# Fitting an antibody to a bacterial DUF523 domain

A tyrosine stands out from a helix of our target, a bacterial DUF523 domain-containing protein, with a second tyrosine one turn away. Around them lie charged side chains, glycine-rich loops and another helix. Here an antibody Fv directed at this surface is altered step by step. All structures and outcomes are model predictions, so experiments could tell a different story.

Target sequence: MRYALISSCLIGLNTKYDGTNNLRKEVVERLKNEYILIPICPEQLGGLPTPRNPCEIKDGRVIDITGRDFTDNFYKGAYEALKLASFFGAQIAFLKSKSPSCGCGKIYDGSFSGELVEGNGITAAVFMQNGIKVVCID

Starting antibody: VH: EVQLVESGAEVKKPGSSVKVSCKASGGLFRYPENTWVRQAPGQGLEWVGGFIPFDDKRNYAQKFQGRVTITADESTSTAYMELTSLTSEDTAVYYCARDPVVKNIKDSPWGQGTLVTVSS VL: DIQLTQSPSSLSASVGDRVTITCQASQDIRNVLNWYQQKPGKAPNLLIYDASYLHTGVPSRFRGSGSGTDFTFTISSLQPEDIATYYCQQDLGHRVTFGQGTRLEIK

This is the structural model for those sequences.
Amino acid sequence: MRYALISSCLIGLNTKYDGTNNLRKEVVERLKNEYILIPICPEQLGGLPTPRNPCEIKDGRVIDITGRDFTDNFYKGAYEALKLASFFGAQIAFLKSKSPSCGCGKIYDGSFSGELVEGNGITAAVFMQNGIKVVCID
Amino acid sequence: EVQLVESGAEVKKPGSSVKVSCKASGGLFRYPENTWVRQAPGQGLEWVGGFIPFDDKRNYAQKFQGRVTITADESTSTAYMELTSLTSEDTAVYYCARDPVVKNIKDSPWGQGTLVTVSS
Amino acid sequence: DIQLTQSPSSLSASVGDRVTITCQASQDIRNVLNWYQQKPGKAPNLLIYDASYLHTGVPSRFRGSGSGTDFTFTISSLQPEDIATYYCQQDLGHRVTFGQGTRLEIK
Repeated sequence: MRYALISSCLIGLNTKYDGTNNLRKEVVERLKNEYILIPICPEQLGGLPTPRNPCEIKDGRVIDITGRDFTDNFYKGAYEALKLASFFGAQIAFLKSKSPSCGCGKIYDGSFSGELVEGNGITAAVFMQNGIKVVCID
Repeated sequence: EVQLVESGAEVKKPGSSVKVSCKASGGLFRYPENTWVRQAPGQGLEWVGGFIPFDDKRNYAQKFQGRVTITADESTSTAYMELTSLTSEDTAVYYCARDPVVKNIKDSPWGQGTLVTVSS
Repeated sequence: DIQLTQSPSSLSASVGDRVTITCQASQDIRNVLNWYQQKPGKAPNLLIYDASYLHTGVPSRFRGSGSGTDFTFTISSLQPEDIATYYCQQDLGHRVTFGQGTRLEIK
């Protein structure tokens, strides 16, 4: 079986910004049959606590709802996660959709209004450019 | 928004070196890749190399390996491309570009281009 | 390194026509394929990234599709300002390749 990365909140770890999770039990059980899953939380790998304020991407910067800039933390976390993928030889990652770190295809537009735009989160984008297939999980 | 301003045109003799600068204003400097692309008169685009300041990672096109060095100074937000052992085949416009990892932003700028002419 | 082959190398079309340009990669590059427009005397401009996403501010008449090795760029209704040379570009693994370009002209 091959290694794959997975957003830790999807397997039930309480690493979401509000201290909860995004457990997707049926999806995770199917993935466990095909992969050895390595949980990651790029926001924590980048030095952010749980809980923390929610963030969105605006104009290439990652800002929280109070206007504080966490772009450095998000990039640090993405590159730490990339090191982990390289260490295990993982070529695929299952990431939580819409996240400013893990989202792919659609992300929030930076207005904290629930509006979506085309685009990828920081970790998803770093993974794609470095040859890791990204599959986003709702 | 991000603007990239390159150094001025240069005329060089064969066997010499050229160092082109690319000063960025605005935006993040550490994370976007500083990419260099050249275009000979009437020809297509040719990648020279790139450099990511954040992780100190450099990649050069095979044909330039050993002749090109790409560096950056974060304190001045300036990237540099130095090409040595010039021949007339190196005559081209040299562009710098800043390729952000997150491409859903407005910033994907290119410099204005630097004409390097190599003639005897 | 990965080779990109564009077709056609040049193209003439009328205003309002649908224009299609293809790009074939020598190996699987997933969706890591971008499309650039270069007008005479100017630096290239990014139009489409990661095969299908429009860069900010790019008109919706431009569209990209494909994955793996076969990619397509389409202008749904050609406008006079679309006269340019178009390049596909891949940057998988931070090693960049451009297609040879497609020169687009108005009849």

Antibody residues are marked VH or VL, and unmarked residues belong to the target. Numbering is sequential along each chain and follows no antibody scheme. Each step is built on and compared with the incumbent, the best design so far.

## 1. VH Tyr31Arg/VL His94Ser

What happens when arginine replaces a tyrosine in CDR-H1 and serine replaces a histidine in CDR-L3?

Predicted binding is much weaker, and the starting design stays. In that design, VH Tyr31 lies against target Asp72 and Tyr75 and hydrogen-bonds to Asp72, while VL His94 rests on Gln129 and hydrogen-bonds to Asn130.

Arginine might seem a natural partner for Asp72, but the variant cannot be placed reliably on the target. Losing either ring could be responsible.

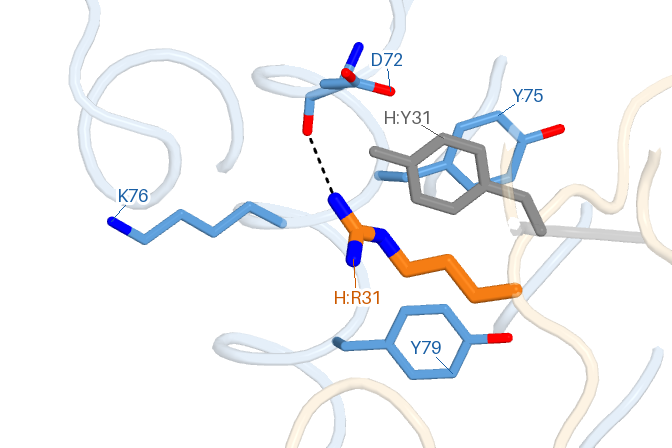
VH Tyr31Arg beside target Asp72, Tyr75, Lys76 and Tyr79, with the old side chain gray, the new one orange and target residues blue. In every panel, a dashed line is a polar contact in that particular model; the text goes by what most predictions agree on, which may be fewer bonds.

## 2. VH Phe54Asn/Asp55Gly

How does CDR-H2 fare with asparagine and glycine in place of phenylalanine and aspartate?

The variant scores far below the incumbent and is dropped. VH Phe54 sits against target Tyr79, which VH Asp55 only grazes, and the new contacts are uncertain. A small polar amide is probably a poor substitute for a ring on that aromatic surface, and glycine may also loosen the loop.

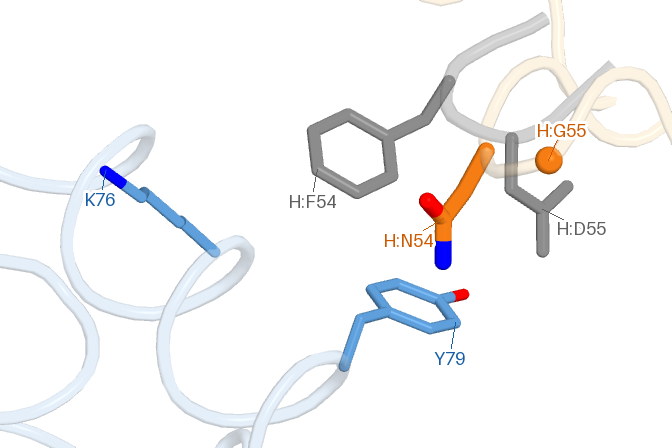
VH Phe54Asn/Asp55Gly near target Lys76 and Tyr79, with the variant laid onto the earlier design's pose.

## 3. VL Leu92Val/Gly93Ala

What follows from shortening a CDR-L3 leucine to valine and giving the next glycine a methyl group?

Predicted binding is reduced, so neither substitution is kept. VL Leu92 only brushes target Met128, Gln129 and Gly131, whereas VL Gly93 makes a backbone-to-backbone hydrogen bond with Gln129.

Glycine adopts backbone angles that other residues find costly, so alanine could distort this bond, as could a branched valine next door. With no dependable pose for the variant, both ideas remain inferences.

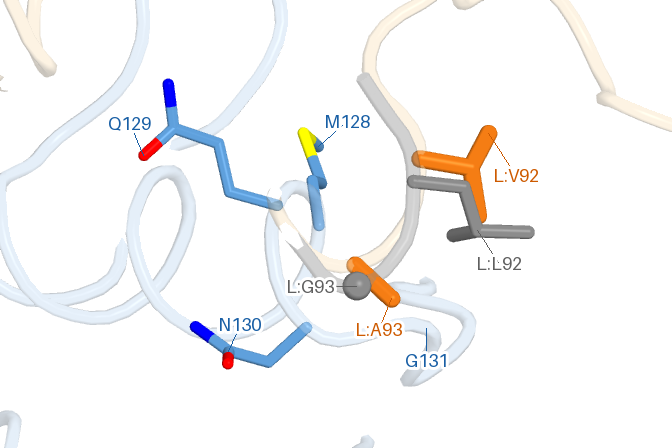
VL Leu92Val/Gly93Ala beside target Met128, Gln129, Asn130 and Gly131.

## 4. VH Phe54Gly/VL Tyr49Arg

What if the CDR-H2 phenylalanine becomes glycine while a VL framework tyrosine becomes arginine?

The modelled interaction gets far weaker, and the incumbent stands. Glycine removes the VH Phe54 ring that meets target Tyr79, while VL Tyr49 has only a glancing contact with Glu118 and Gly119 to lose. The missing VH ring is thus the likelier cause, although the variant's placement is unclear and the framework change may matter too.

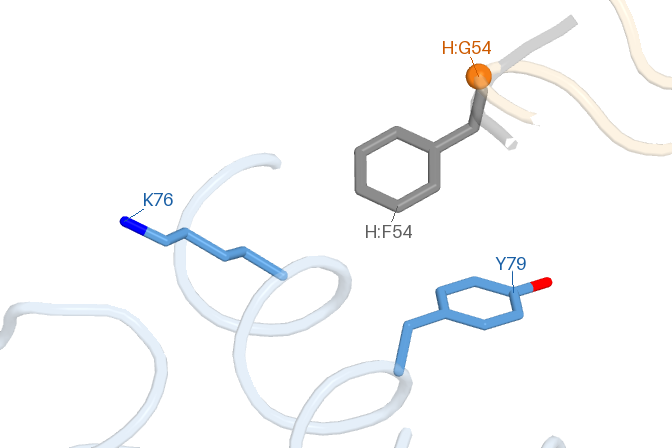
VH Phe54Gly near target Lys76 and Tyr79, with the variant superimposed on the earlier design's pose.

## 5. VH Glu33Tyr/Phe54Ser

What is the effect of adding a ring to CDR-H1 while taking one from CDR-H2?

This pair underperforms in silico and is set aside. VH Glu33 just reaches target Gln129, and the model cannot say where its replacement lands. Serine is too small to cover Tyr79 as VH Phe54 does.

Asparagine, glycine and serine at VH 54 all accompany losses. That suggests a need for a large side chain, though each comes with a second substitution.

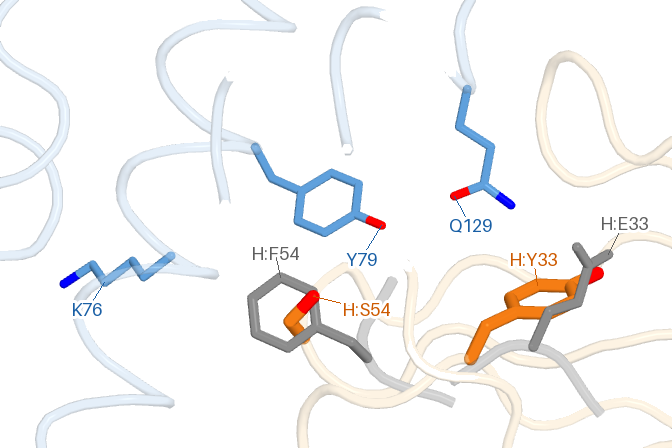
VH Glu33Tyr/Phe54Ser with target Lys76, Tyr79 and Gln129.

## 6. VH Ile105Ser/VL Asp91Tyr

How does the design respond to serine for isoleucine in CDR-H3 and tyrosine for aspartate in CDR-L3?

Predicted binding is greatly improved, and this variant becomes the incumbent. VH Ile105 lies against target Asp59 and Gly60, and serine keeps the Asp59 contact. VL Tyr91 rests against Gln129, where the aspartate offers a hydrogen bond. Elsewhere, VH Asn104 loses its packing with Gly119, and VL Arg30 with Lys133.

A small hydroxyl plausibly suits the acidic loop better than a hydrocarbon does, and tyrosine may spare the cost of burying a charge. The contacts alone do not explain so large a gain or show which substitution supplies it.

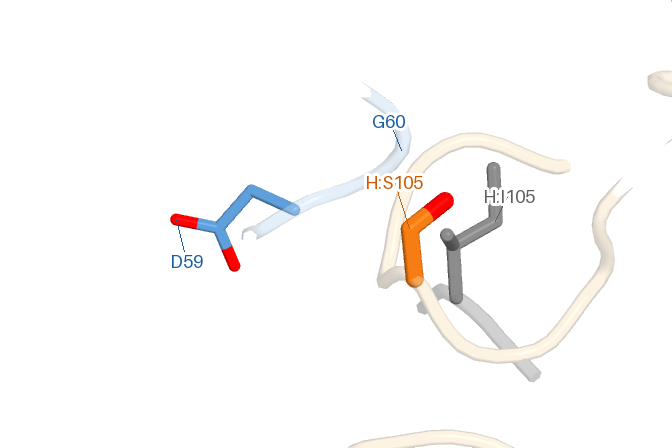
VH Ile105Ser beside target Asp59 and Gly60.

## 7. VH Leu28Asn/VL Gly93Asp

What do two polar residues, asparagine in CDR-H1 and aspartate in CDR-L3, do to the new incumbent?

They leave predicted binding much weaker and are discarded. In the incumbent, VH Leu28 leans on target Arg61, and VL Gly93 retains its backbone bond with Gln129. No trustworthy pose emerges for the variant.

This loss and that of step 3 fit a preference for glycine at VL 93, but giving up the nonpolar leucine could also contribute.

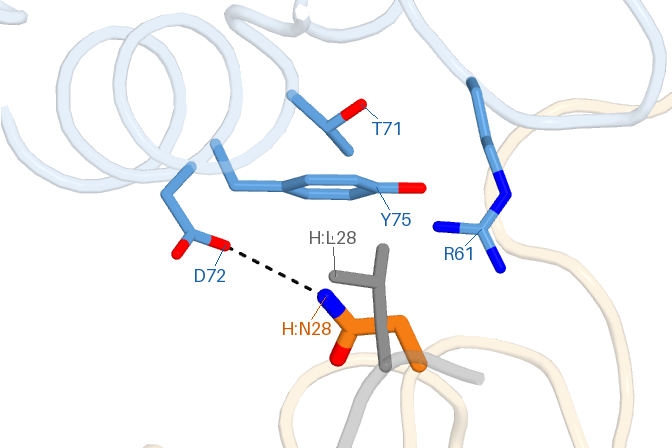
VH Leu28Asn among target Arg61, Thr71, Asp72 and Tyr75.

## 8. VH Phe54Tyr/Asp55Leu

What happens when the CDR-H2 ring gains a hydroxyl and its acidic neighbour becomes leucine?

The variant outperforms the incumbent in silico, and both substitutions carry forward. VH Tyr54 keeps the contact with target Tyr79, adds packing against Lys76 and hydrogen-bonds to Glu80. VH Leu55 settles against Tyr79, which the aspartate hardly reaches. Nearby, VH Leu28 gains contact with Tyr75, and VH Tyr31 meets Lys76 and forms a backbone hydrogen bond to Tyr79.

The pair appears to surround Tyr79 with more nonpolar surface while adding a polar link at the edge.

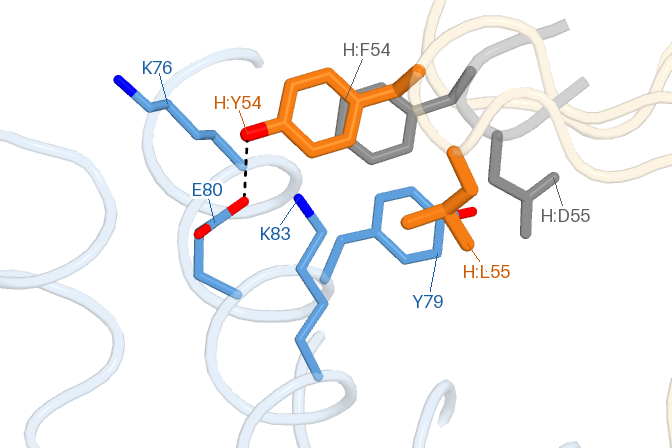
VH Phe54Tyr/Asp55Leu with target Lys76, Tyr79, Glu80 and Lys83.

## 9. VH Tyr31Trp/VL Leu92His

How do a larger ring in CDR-H1 and a histidine in CDR-L3 compare with the incumbent's residues?

Together they score below the incumbent, which stays. VH Trp31 keeps the tyrosine's contacts with target Asp72, Tyr75, Lys76 and Tyr79 and adds a hydrogen bond to Asp72. VL His92 makes no lasting contact, where leucine skims the target, and VL His94 gains packing with Asn130.

However, VH Val101 loses its backbone hydrogen bond to Tyr75, VH Val102 leaves Ile57, and VL Tyr53 leaves Gly119. The local gains seem to be outweighed by a poorer fit elsewhere.

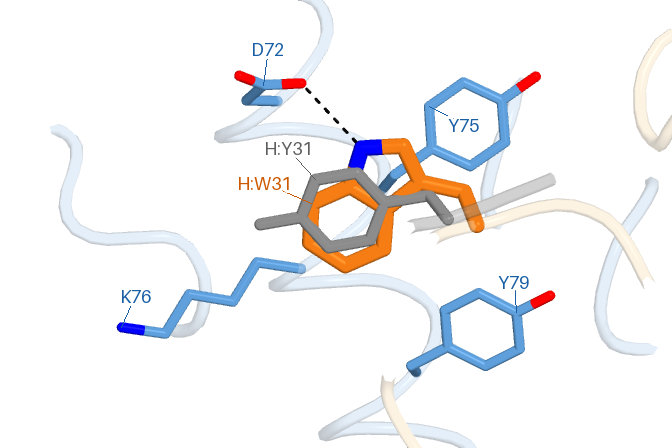
VH Tyr31Trp beside target Asp72, Tyr75, Lys76 and Tyr79.

## 10. VH Leu28Phe/VL Tyr49His

What comes of phenylalanine in CDR-H1 together with histidine in the VL framework?

Predicted binding is essentially unchanged, and the incumbent is retained. VH Phe28 touches target Thr71 and Tyr75, as leucine does, and also reaches Arg61. VL His49 gives up the tyrosine's faint contact with Glu118. Both positions may tolerate these replacements, or their effects may cancel.

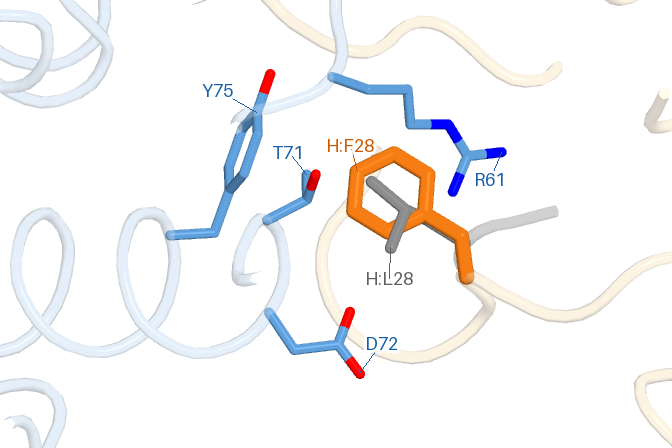
VH Leu28Phe among target Arg61, Thr71, Asp72 and Tyr75.

## 11. VH Asn104Tyr/Lys106Tyr

What if two polar residues in CDR-H3 both become tyrosine?

The modelled interaction gets weaker, so neither is adopted. The original residues make only light contact around target Asp59. VH Tyr104 now lies against Ile57, Ile107 and Gly119, and VH Tyr106 against Gly60.

As in step 9, though, VH Val101 loses its backbone bond to Tyr75, and VL Tyr53 its packing with Gly119. The bulky rings may shift the loop away from its earlier fit.

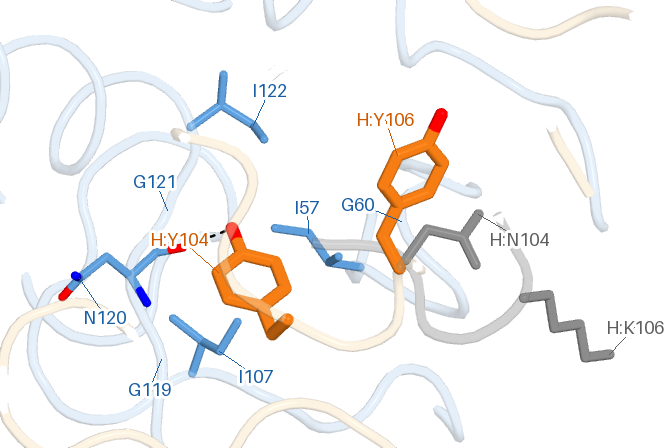
VH Asn104Tyr/Lys106Tyr near target Ile57, Gly60, Ile107 and Gly119, with the old binder laid onto the new pose.

## 12. VH Leu55Phe/Val102Leu

What is the result of enlarging one nonpolar side chain in CDR-H2 and another in CDR-H3?

Predicted binding is stronger, making this the new incumbent. VH Phe55 stays on target Tyr79 and extends to Lys83. VH Leu102 keeps the valine's packing with Ile57 and Ile122 and its backbone bond to Tyr75, and also reaches Gly60.

VH Val101 gains contact with Tyr79, VH Ser105 hydrogen-bonds to the Asp59 backbone, and VL Tyr91 adds a backbone bond to Gln129. VH Leu28 lets go of Thr71, and VH Ile52 of Tyr79. The modest enlargements probably fill available space, though their separate shares are unknown.

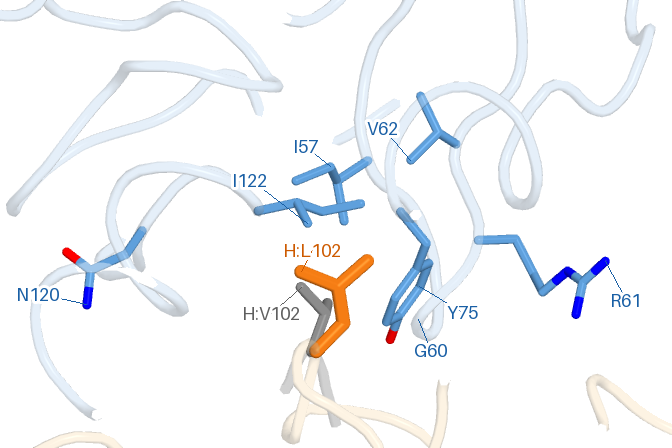
VH Val102Leu among target residues including Ile57, Gly60, Tyr75 and Ile122.

## 13. VH Phe55Leu/VL Leu92Tyr

How does the design fare if VH 55 returns to leucine while CDR-L3 takes another tyrosine?

It underperforms in silico, and the incumbent holds. VH Leu55 still contacts target Tyr79 and Lys83, and VL Tyr92 rests on Gly131, which leucine only brushes. VH Arg30 gains a salt bridge and VH Tyr31 a hydrogen bond with Asp72, and VH Leu28 regains Thr71.

Against that, VH Tyr31 leaves Lys76, and VH Val101 loses both its Tyr75 backbone bond and its Tyr79 contact. Either substitution might subtly reseat the antibody at the expense of CDR-H3.

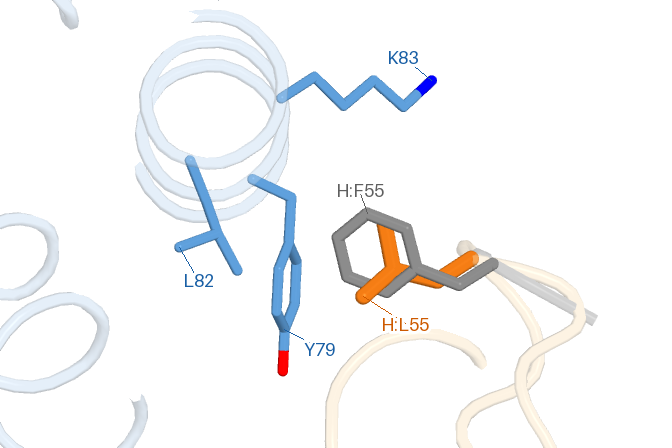
VH Phe55Leu beside target Tyr79, Leu82 and Lys83.

## 14. VH Tyr31Ile/Ser105Ala

What happens with isoleucine for the CDR-H1 tyrosine and alanine for the CDR-H3 serine?

Predicted binding is sharply reduced, and the variant is rejected. VH Tyr31 spans target Asp72, Tyr75, Lys76 and Tyr79, but isoleucine finds no stable contact. VH Ala105 lacks the hydroxyl that bonds to the Asp59 backbone and merely grazes that loop.

VH Leu28 also loses Tyr75, and VH Val101 its links to Tyr75 and Tyr79, while VL Asp50 gains a hydrogen bond to Asn120. A branched aliphatic group apparently cannot replace a broad ring along this helix, and the lost serine bond may add to the cost.

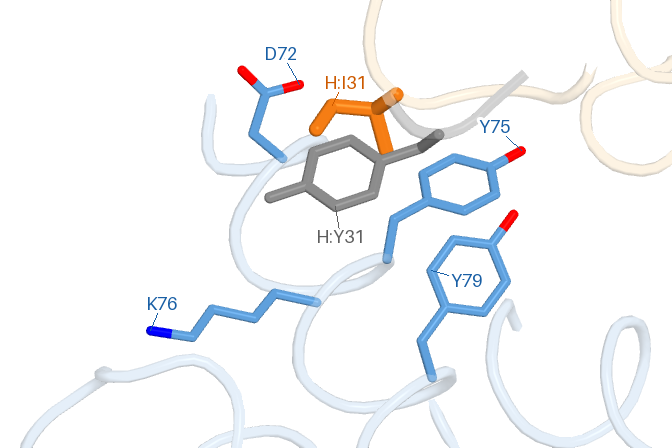
VH Tyr31Ile beside target Asp72, Tyr75, Lys76 and Tyr79.

## The resulting design

The best design comes from step 12 and scores far above the start in predicted binding. It carries VH Phe54Tyr/Asp55Phe/Val102Leu/Ile105Ser and VL Asp91Tyr.

Final antibody: VH: EVQLVESGAEVKKPGSSVKVSCKASGGLFRYPENTWVRQAPGQGLEWVGGFIPYFDKRNYAQKFQGRVTITADESTSTAYMELTSLTSEDTAVYYCARDPVLKNSKDSPWGQGTLVTVSS VL: DIQLTQSPSSLSASVGDRVTITCQASQDIRNVLNWYQQKPGKAPNLLIYDASYLHTGVPSRFRGSGSGTDFTFTISSLQPEDIATYYCQQYLGHRVTFGQGTRLEIK

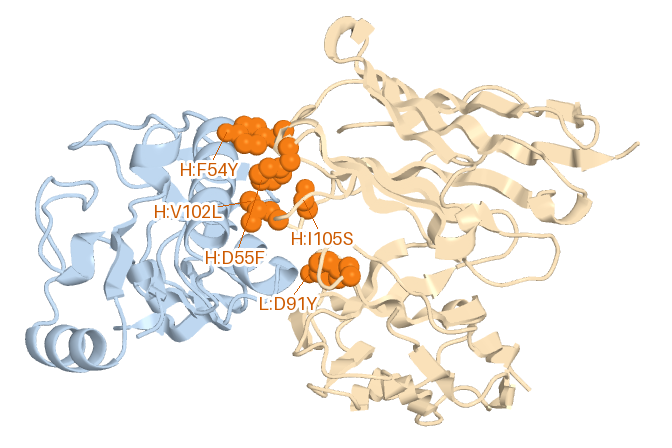
The whole final complex, with the target pale blue, the antibody pale orange and the side chains that differ from the start as orange spheres.

## What this target wants

The predictions favor aromatic side chains along the target helix bearing Tyr75 and Tyr79: tyrosine at VH 31, tyrosine at VH 54 to reach Glu80, and phenylalanine at VH 55. In CDR-H3, they favor the aliphatic VH Val101 and VH Leu102 against Ile122, with their backbones bonded to Tyr75, and a small hydroxyl at VH 105 for the Asp59 backbone. Around Gln129, the preferred set is VL Tyr91, VL Gly93 and VL His94. Since substitutions come in pairs, each individual preference is an inference.

The same predictions argue against small residues at VH 54, replacing VH Tyr31, adding a side chain at VL 93, or placing rings at both VH 104 and VH 106. They also warn against gaining contacts at the cost of the backbone bond between VH Val101 and target Tyr75, since every variant seen to lose it has weaker predicted binding.